Side-chain changes in a minibinder against lymphocyte antigen 75

The target was lymphocyte antigen 75 from Amphibalanus amphitrite, possibly a single domain of it.

Target sequence: MLGPNTWIVLFLATRAALGCPNSQWLATGDDDCFLPLPPSMANVTADDALEICHDIEATSSLPEILDDEDQQMVHELSGGSNIWLGLRRSSSTSAWVWPSGKAAIFTKWANEQPVQGDENCVYMNFAQGAWYNSYCNSGSDTNIALCYVKWKEEMDKQ

Starting binder sequence: GKEAEKRQIRARRAELRVQIAEVEAQIAEVEAQLAAADAADPDSPESRRLRRRRRGLKMQRRRLYIQDFMLKRRLEELEYGATLVELYLEAKR

Co-folded model of the target and the binder:
Amino acid sequence: MLGPNTWIVLFLATRAALGCPNSQWLATGDDDCFLPLPPSMANVTADDALEICHDIEATSSLPEILDDEDQQMVHELSGGSNIWLGLRRSSSTSAWVWPSGKAAIFTKWANEQPVQGDENCVYMNFAQGAWYNSYCNSGSDTNIALCYVKWKEEMDKQ
Amino acid sequence: GKEAEKRQIRARRAELRVQIAEVEAQIAEVEAQLAAADAADPDSPESRRLRRRRRGLKMQRRRLYIQDFMLKRRLEELEYGATLVELYLEAKR
């Protein structure tokens, strides 16, 4: 029969053991992990937000939204602030691409978005959860960064 | 005061952990039922119904996890004057 220490070890195999870089990340019960950054990191550019996420966890990125459930999660995590998304294009005529390399099939663009020109990064507006394009290296269109990693996939890589 | 708020937060987090465990059990049950239904016919009405129920349960679980996470961060603020991620980032500078 298994001893009481086996039960203790089994109970200590918690949700955190299943999956994020550390206990400061929100584990979702799936492979997705999120780290909302505090208001003291407000007014960063999209490029700054991405750099901060990489400094915290080198394999992380800005959020990827592939369906309505992802959209609702990220909108809820915005906490009353605009939030930079991982969606980006390399030029004004290039396709919008997520950090994974996936094309943007699911979208929540605001009315008349995206606009033409060199606004090649994307943020989610707090009020409606709608997406707007913006410059990657200027402006203060968002008040927080939100870091994202699909951690189990990252641990499965060499 | 702060100590009363911390006690209220800890109590709410204990409730959320129970609710999360209940939803996790429901998800496991639906996944077993779905595996059986899919083995018979993955395009059946029963398989589609079970997928919708699984999706609803996973959304409920996500909301509970977010609530617990926000309370965890509030508790850190009350105990330490800042969230632990703020302290980490300040120390890293």

Binding was never measured, and every structure and outcome described here is a computed prediction.

The first design combined K58->L in the binder's second helix with Y88->I in its third. K58 had only grazed target D30, and Y88 target I56. The variant was predicted to be less able to bind, so the starting binder remained the current lead. L58 found no stable partner, I88 brushed target Q24, and binder R61 lost its contact with target G29 and its salt bridge to D30. Weaker charge pairing at this acidic loop may have mattered, but the two changes could not be separated.

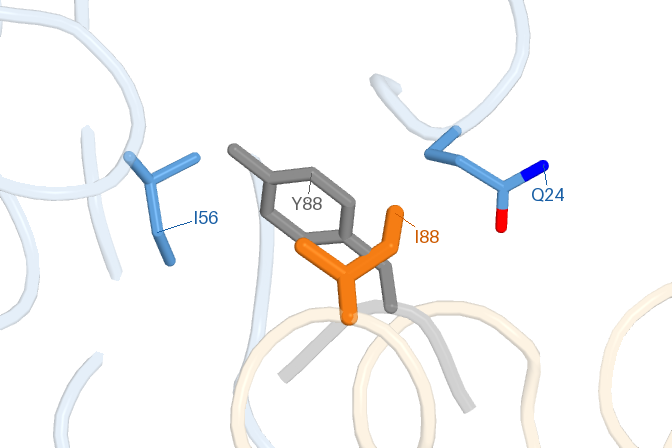
Y88->I beside target Q24 and I56, with the old side chain gray, the new one orange and target residues blue. In every panel, a dashed line is a polar contact in that particular model; the text goes by what most predictions agree on, which may be fewer bonds.

The second design made R62->N and Y65->K in the second helix, where R62 had rested against target M73 and Y65 against T28 and G29. With both applied, predicted binding went up, and this became the current lead. N62 kept the M73 contact, while K65 lay against T28 and hydrogen-bonded to the target backbone at A27, although binder R55 lost its salt bridge to target E69. A flexible amine may suit the loop's exposed carbonyls better than a ring, though the gain belonged to the pair.

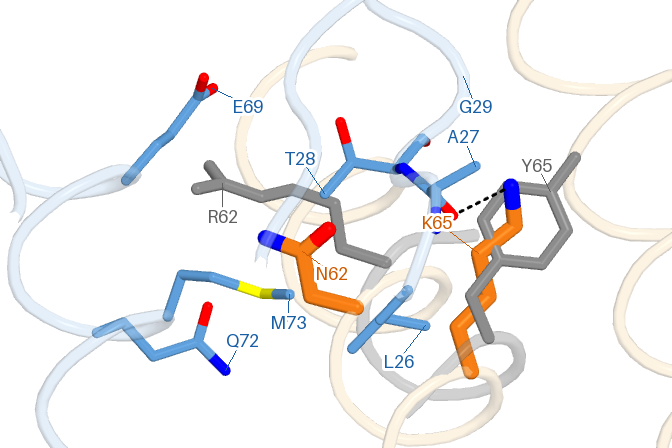
Y65->K and R62->N with target L26 to G29, E69, Q72 and M73.

The third design tested K92->R near the binder's C-terminus, where lysine had hydrogen-bonded to the backbone of target D55. The prediction, in short, was no likely change, and lysine stayed. Arginine made the same bond, while binder V85 slipped off target P38. Either basic side chain apparently could serve as the donor.

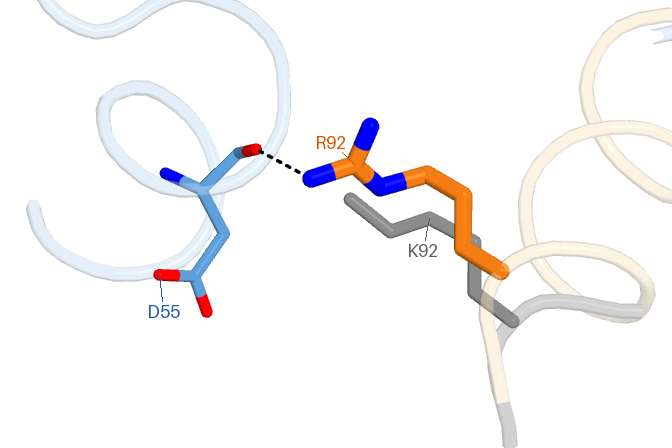
K92->R near target D55, with the old binder overlaid on the new pose.

The fourth design introduced L84->I in the third helix, where leucine had packed against target Q24. The modelled result was tighter binding, making this the current lead. Isoleucine met the same partner, so the contacts did not explain the gain, although its branching nearer the backbone may have fitted the surface more closely.

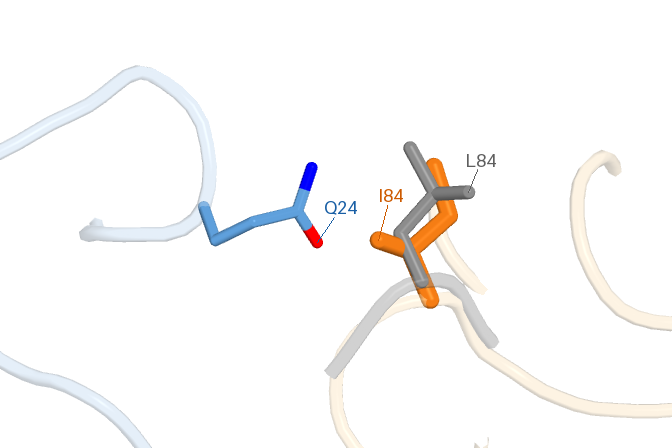
L84->I against target Q24.

The fifth design paired R61->L with E86->D. R61 had formed a salt bridge with target D30 and a hydrogen bond to the T28 backbone, while E86 had lain against target P38 and hydrogen-bonded to S40. In predicted binding, the pair was a large step backward from the current lead. L61 held no lasting contact, and D86 reached P38 but not S40. Binder M59 and K65 also lost interactions, and new ones from Y88 and L89 evidently did not compensate. Leucine cannot replace arginine's polar bonds and aspartate is shorter than glutamate, so either change could have been responsible.

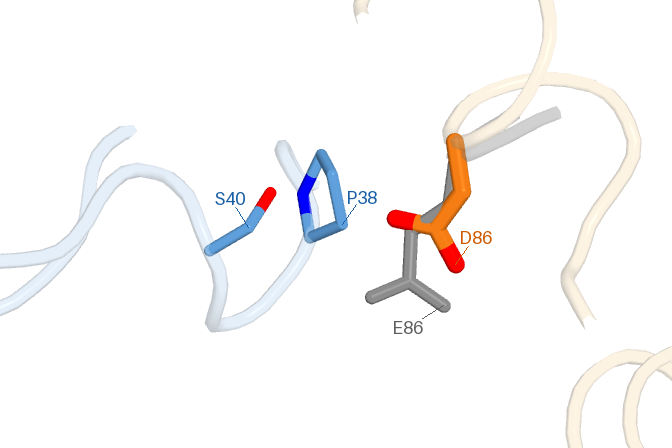
E86->D with target P38 and S40.

The sixth design restored arginine through N62->R, where asparagine had sat against target M73. This was expected to leave the binder less able to bind, and asparagine was kept. R62 still touched M73 and added a hydrogen bond to the target backbone at E69, but binder K58 lost E69 and M59 lost target Q72. The longer side chain probably disturbed its neighbours, suggesting that asparagine had contributed to the second design's gain.

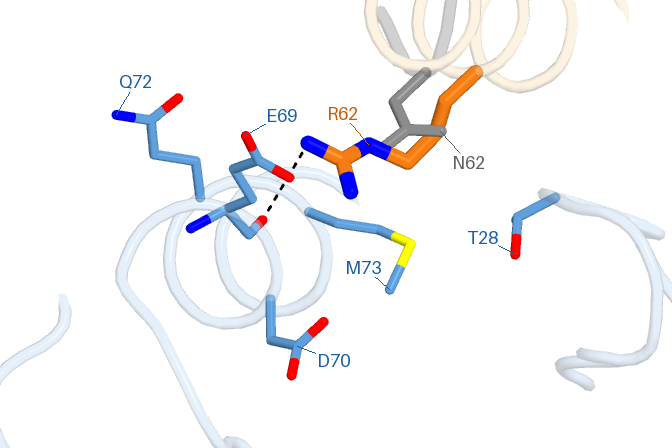
N62->R among target T28, E69, D70, Q72 and M73.

The seventh design made E86->R alone, replacing the glutamate that had contacted target P38 and S40. Computed binding fell sharply, and the change was dropped. R86 retained P38 without bonding to S40, and binder K65 came away from target T28. Aspartate had also missed S40, so the site may have needed glutamate's particular combination of reach and hydrogen-bond acceptance.

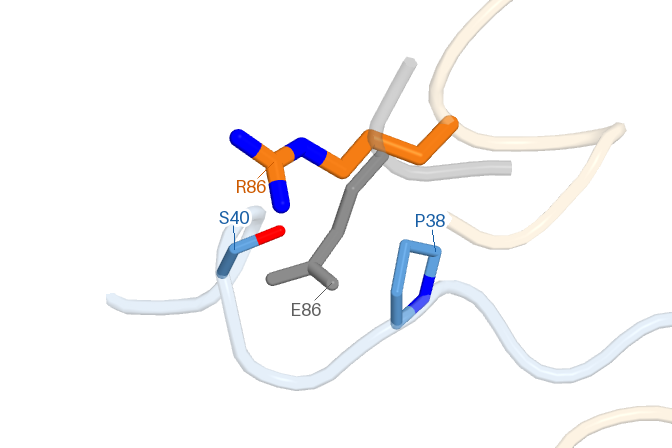
E86->R with target P38 and S40.

The eighth design placed I84->D at the binder's contact with target Q24. The prediction was much worse binding, so isoleucine remained. D84 stayed against Q24 and even hydrogen-bonded to it, and binder K92 gained packing with target D55, but M59 lost target E69 and K65 lost T28. Stripping water from a carboxylate probably cost more than the new bond returned at a site suited to nonpolar carbon.

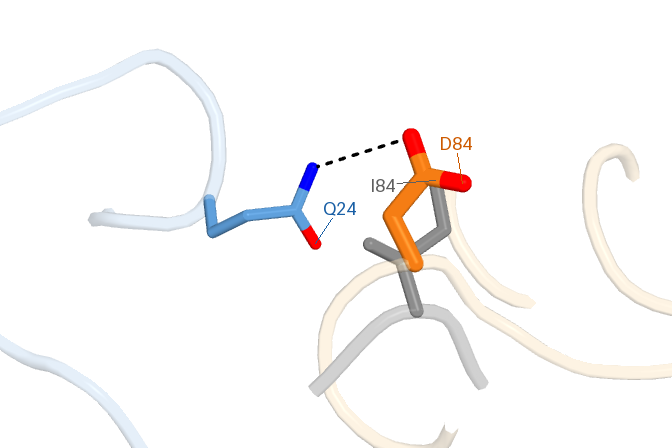
I84->D against target Q24.

The ninth design introduced R63->F in the second helix, where arginine had only skimmed target Q72 and E76. Modelled binding held steady, and the current lead was retained. F63 settled against target E76, binder Y80 reached target W7, and I84 reached L10 and F11, while K58, M59 and R61 each lost an interaction. These gains and losses may have cancelled.

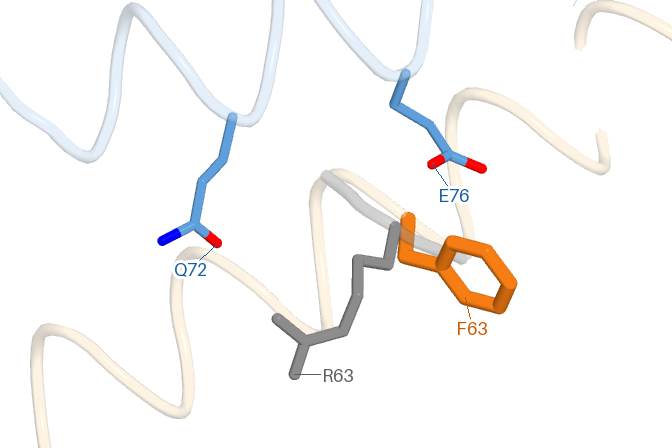
R63->F beside target Q72 and E76.

The tenth design combined M59->S with E86->V. M59 had packed against target E69 and Q72, its backbone hydrogen-bonding to Q72, and E86 had contacted target P38 and S40. Relative to the current lead, this was a major predicted setback and was discarded. No reliable binding arrangement emerged, so new contacts could not be assigned. Serine lacks methionine's packing surface and valine lacks a polar side chain, but neither could be singled out.

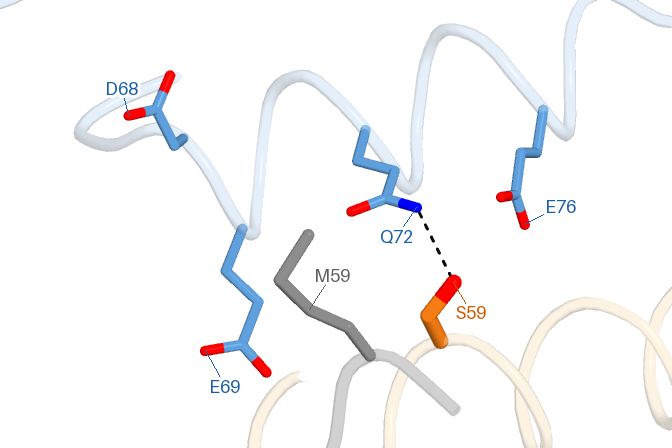
M59->S with target D68, E69, Q72 and E76.

The eleventh design made K72->N in the second helix, where lysine had hydrogen-bonded to the backbone of target S23. The variant was predicted to bind about equally well and was not adopted. The shorter asparagine made no persistent target contact, which implied that the S23 bond contributed little.

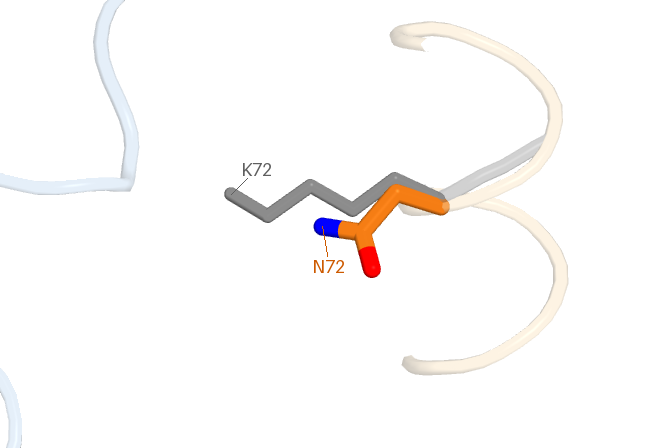
K72->N, with the old binder overlaid on the new pose and no target residue near enough to draw.

The twelfth design revisited K92->R, now with I84 present and with lysine again bonded to the backbone of target D55. Predicted binding rose, and this became the current lead. R92 only brushed target D55 and I56, and binder K65 lost its bond to the T28 backbone. However, binder Y80 now packed against target W7, and I84 and V85 against F11. The benefit may have come indirectly through this hydrophobic packing, although similar contacts had brought no net gain in the ninth design. Arginine's earlier neutrality suggested that its effect depended on the surrounding sequence.

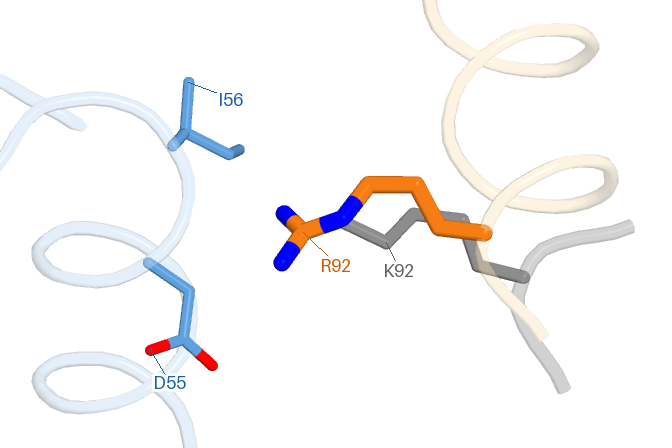
K92->R near target D55 and I56.

The thirteenth design shortened binder E76, which had only glanced off target Q24, through E76->D. The predicted verdict was worse binding, and glutamate stayed. D76 touched Q24 just as lightly, but binder K72 lost its bond to target S23, Y80 lost W7 and I84 lost F11. Aspartate favors helices less than glutamate and may have unsettled the end of the second helix.

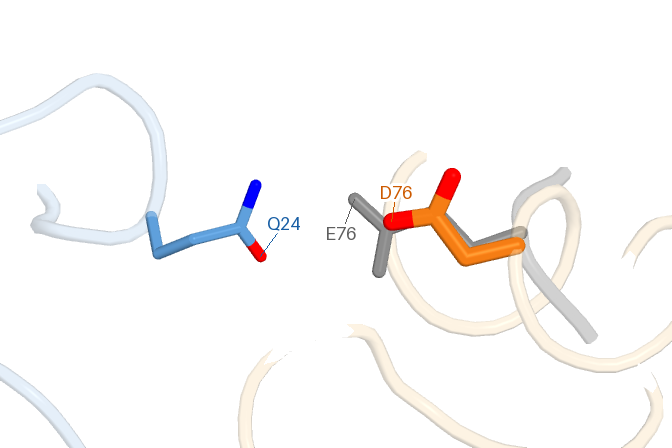
Binder E76->D near target Q24.

The fourteenth design joined K65->E to E76->Y in the binder. K65 had hydrogen-bonded to the backbone of target A27, and E76 had lightly touched target Q24. Modelled binding became far looser, leaving the current lead in place. No trustworthy pose was obtained. Glutamate cannot donate lysine's hydrogen bond and might be repelled by nearby target D30, but the bulky tyrosine could also have contributed.

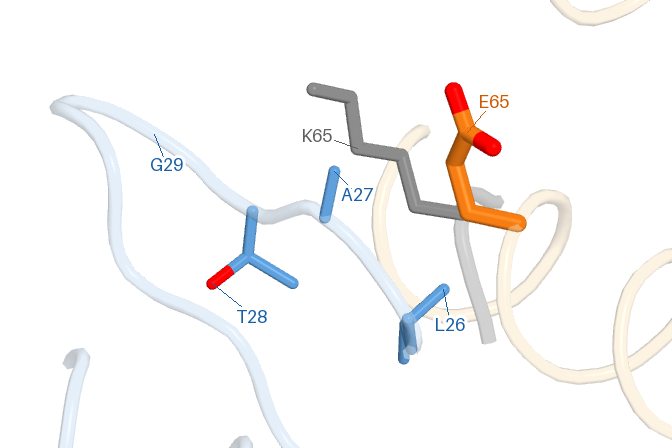
K65->E beside target L26, A27, T28 and G29.

The fifteenth design repeated N62->R, at the contact with target M73, in the binder now carrying R92. It was predicted to be a large step down from the current lead and was set aside. R62 again touched M73 and bonded to the target's E69 backbone, while binder M59 lost target Q72, I66 lost M73 and Y80 lost W7. As before, the extra bond seemed to come at the expense of neighbouring packing.

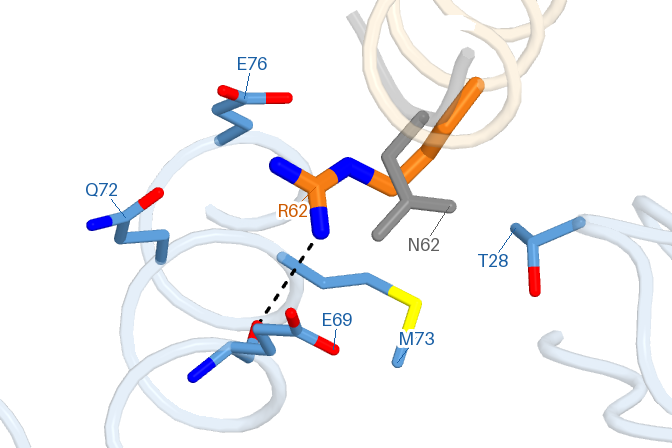
N62->R among target T28, E69, Q72, M73 and E76.

The best binder overall was the twelfth design, which carried R62->N, Y65->K, L84->I and K92->R. Its interface was modelled with confidence, and it was predicted to bind far better than the starting binder.

Final binder sequence: GKEAEKRQIRARRAELRVQIAEVEAQIAEVEAQLAAADAADPDSPESRRLRRRRRGLKMQRNRLKIQDFMLKRRLEELEYGATIVELYLEARR

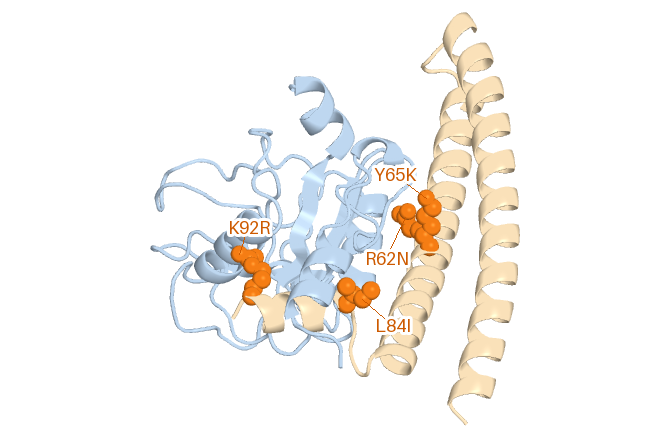
The final complex, with the target pale blue, the binder pale orange and side chains that differ from the start as orange spheres.

The predictions favored a second helix with compact asparagine at binder position 62, flanked by M59 against target E69 and Q72 and I66 against M73 and L77. Binder F69 covered target L26 and P36, with R73 also engaging P36. Basic side chains suited the polar edge, where binder R55 and K58 paired with target D68 and D30 and K65 bonded to the A27 backbone, although these were not varied alone.

In the third helix, the predictions favored isoleucine at 84, against target L10, F11 and Q24, and glutamate at 86, against P38. Binder Y80, V85, L87, Y88 and A91 supplied further nonpolar packing on the target's N-terminal helix, and L89 met target M41 and I56. Arginine at 92 helped only in the later background, while positions 63 and 72 tolerated the replacements tried. The predictions argued against arginine at 62 or 86 and aspartate at 76 or 84, and against adding a hydrogen bond at the cost of the surrounding packing.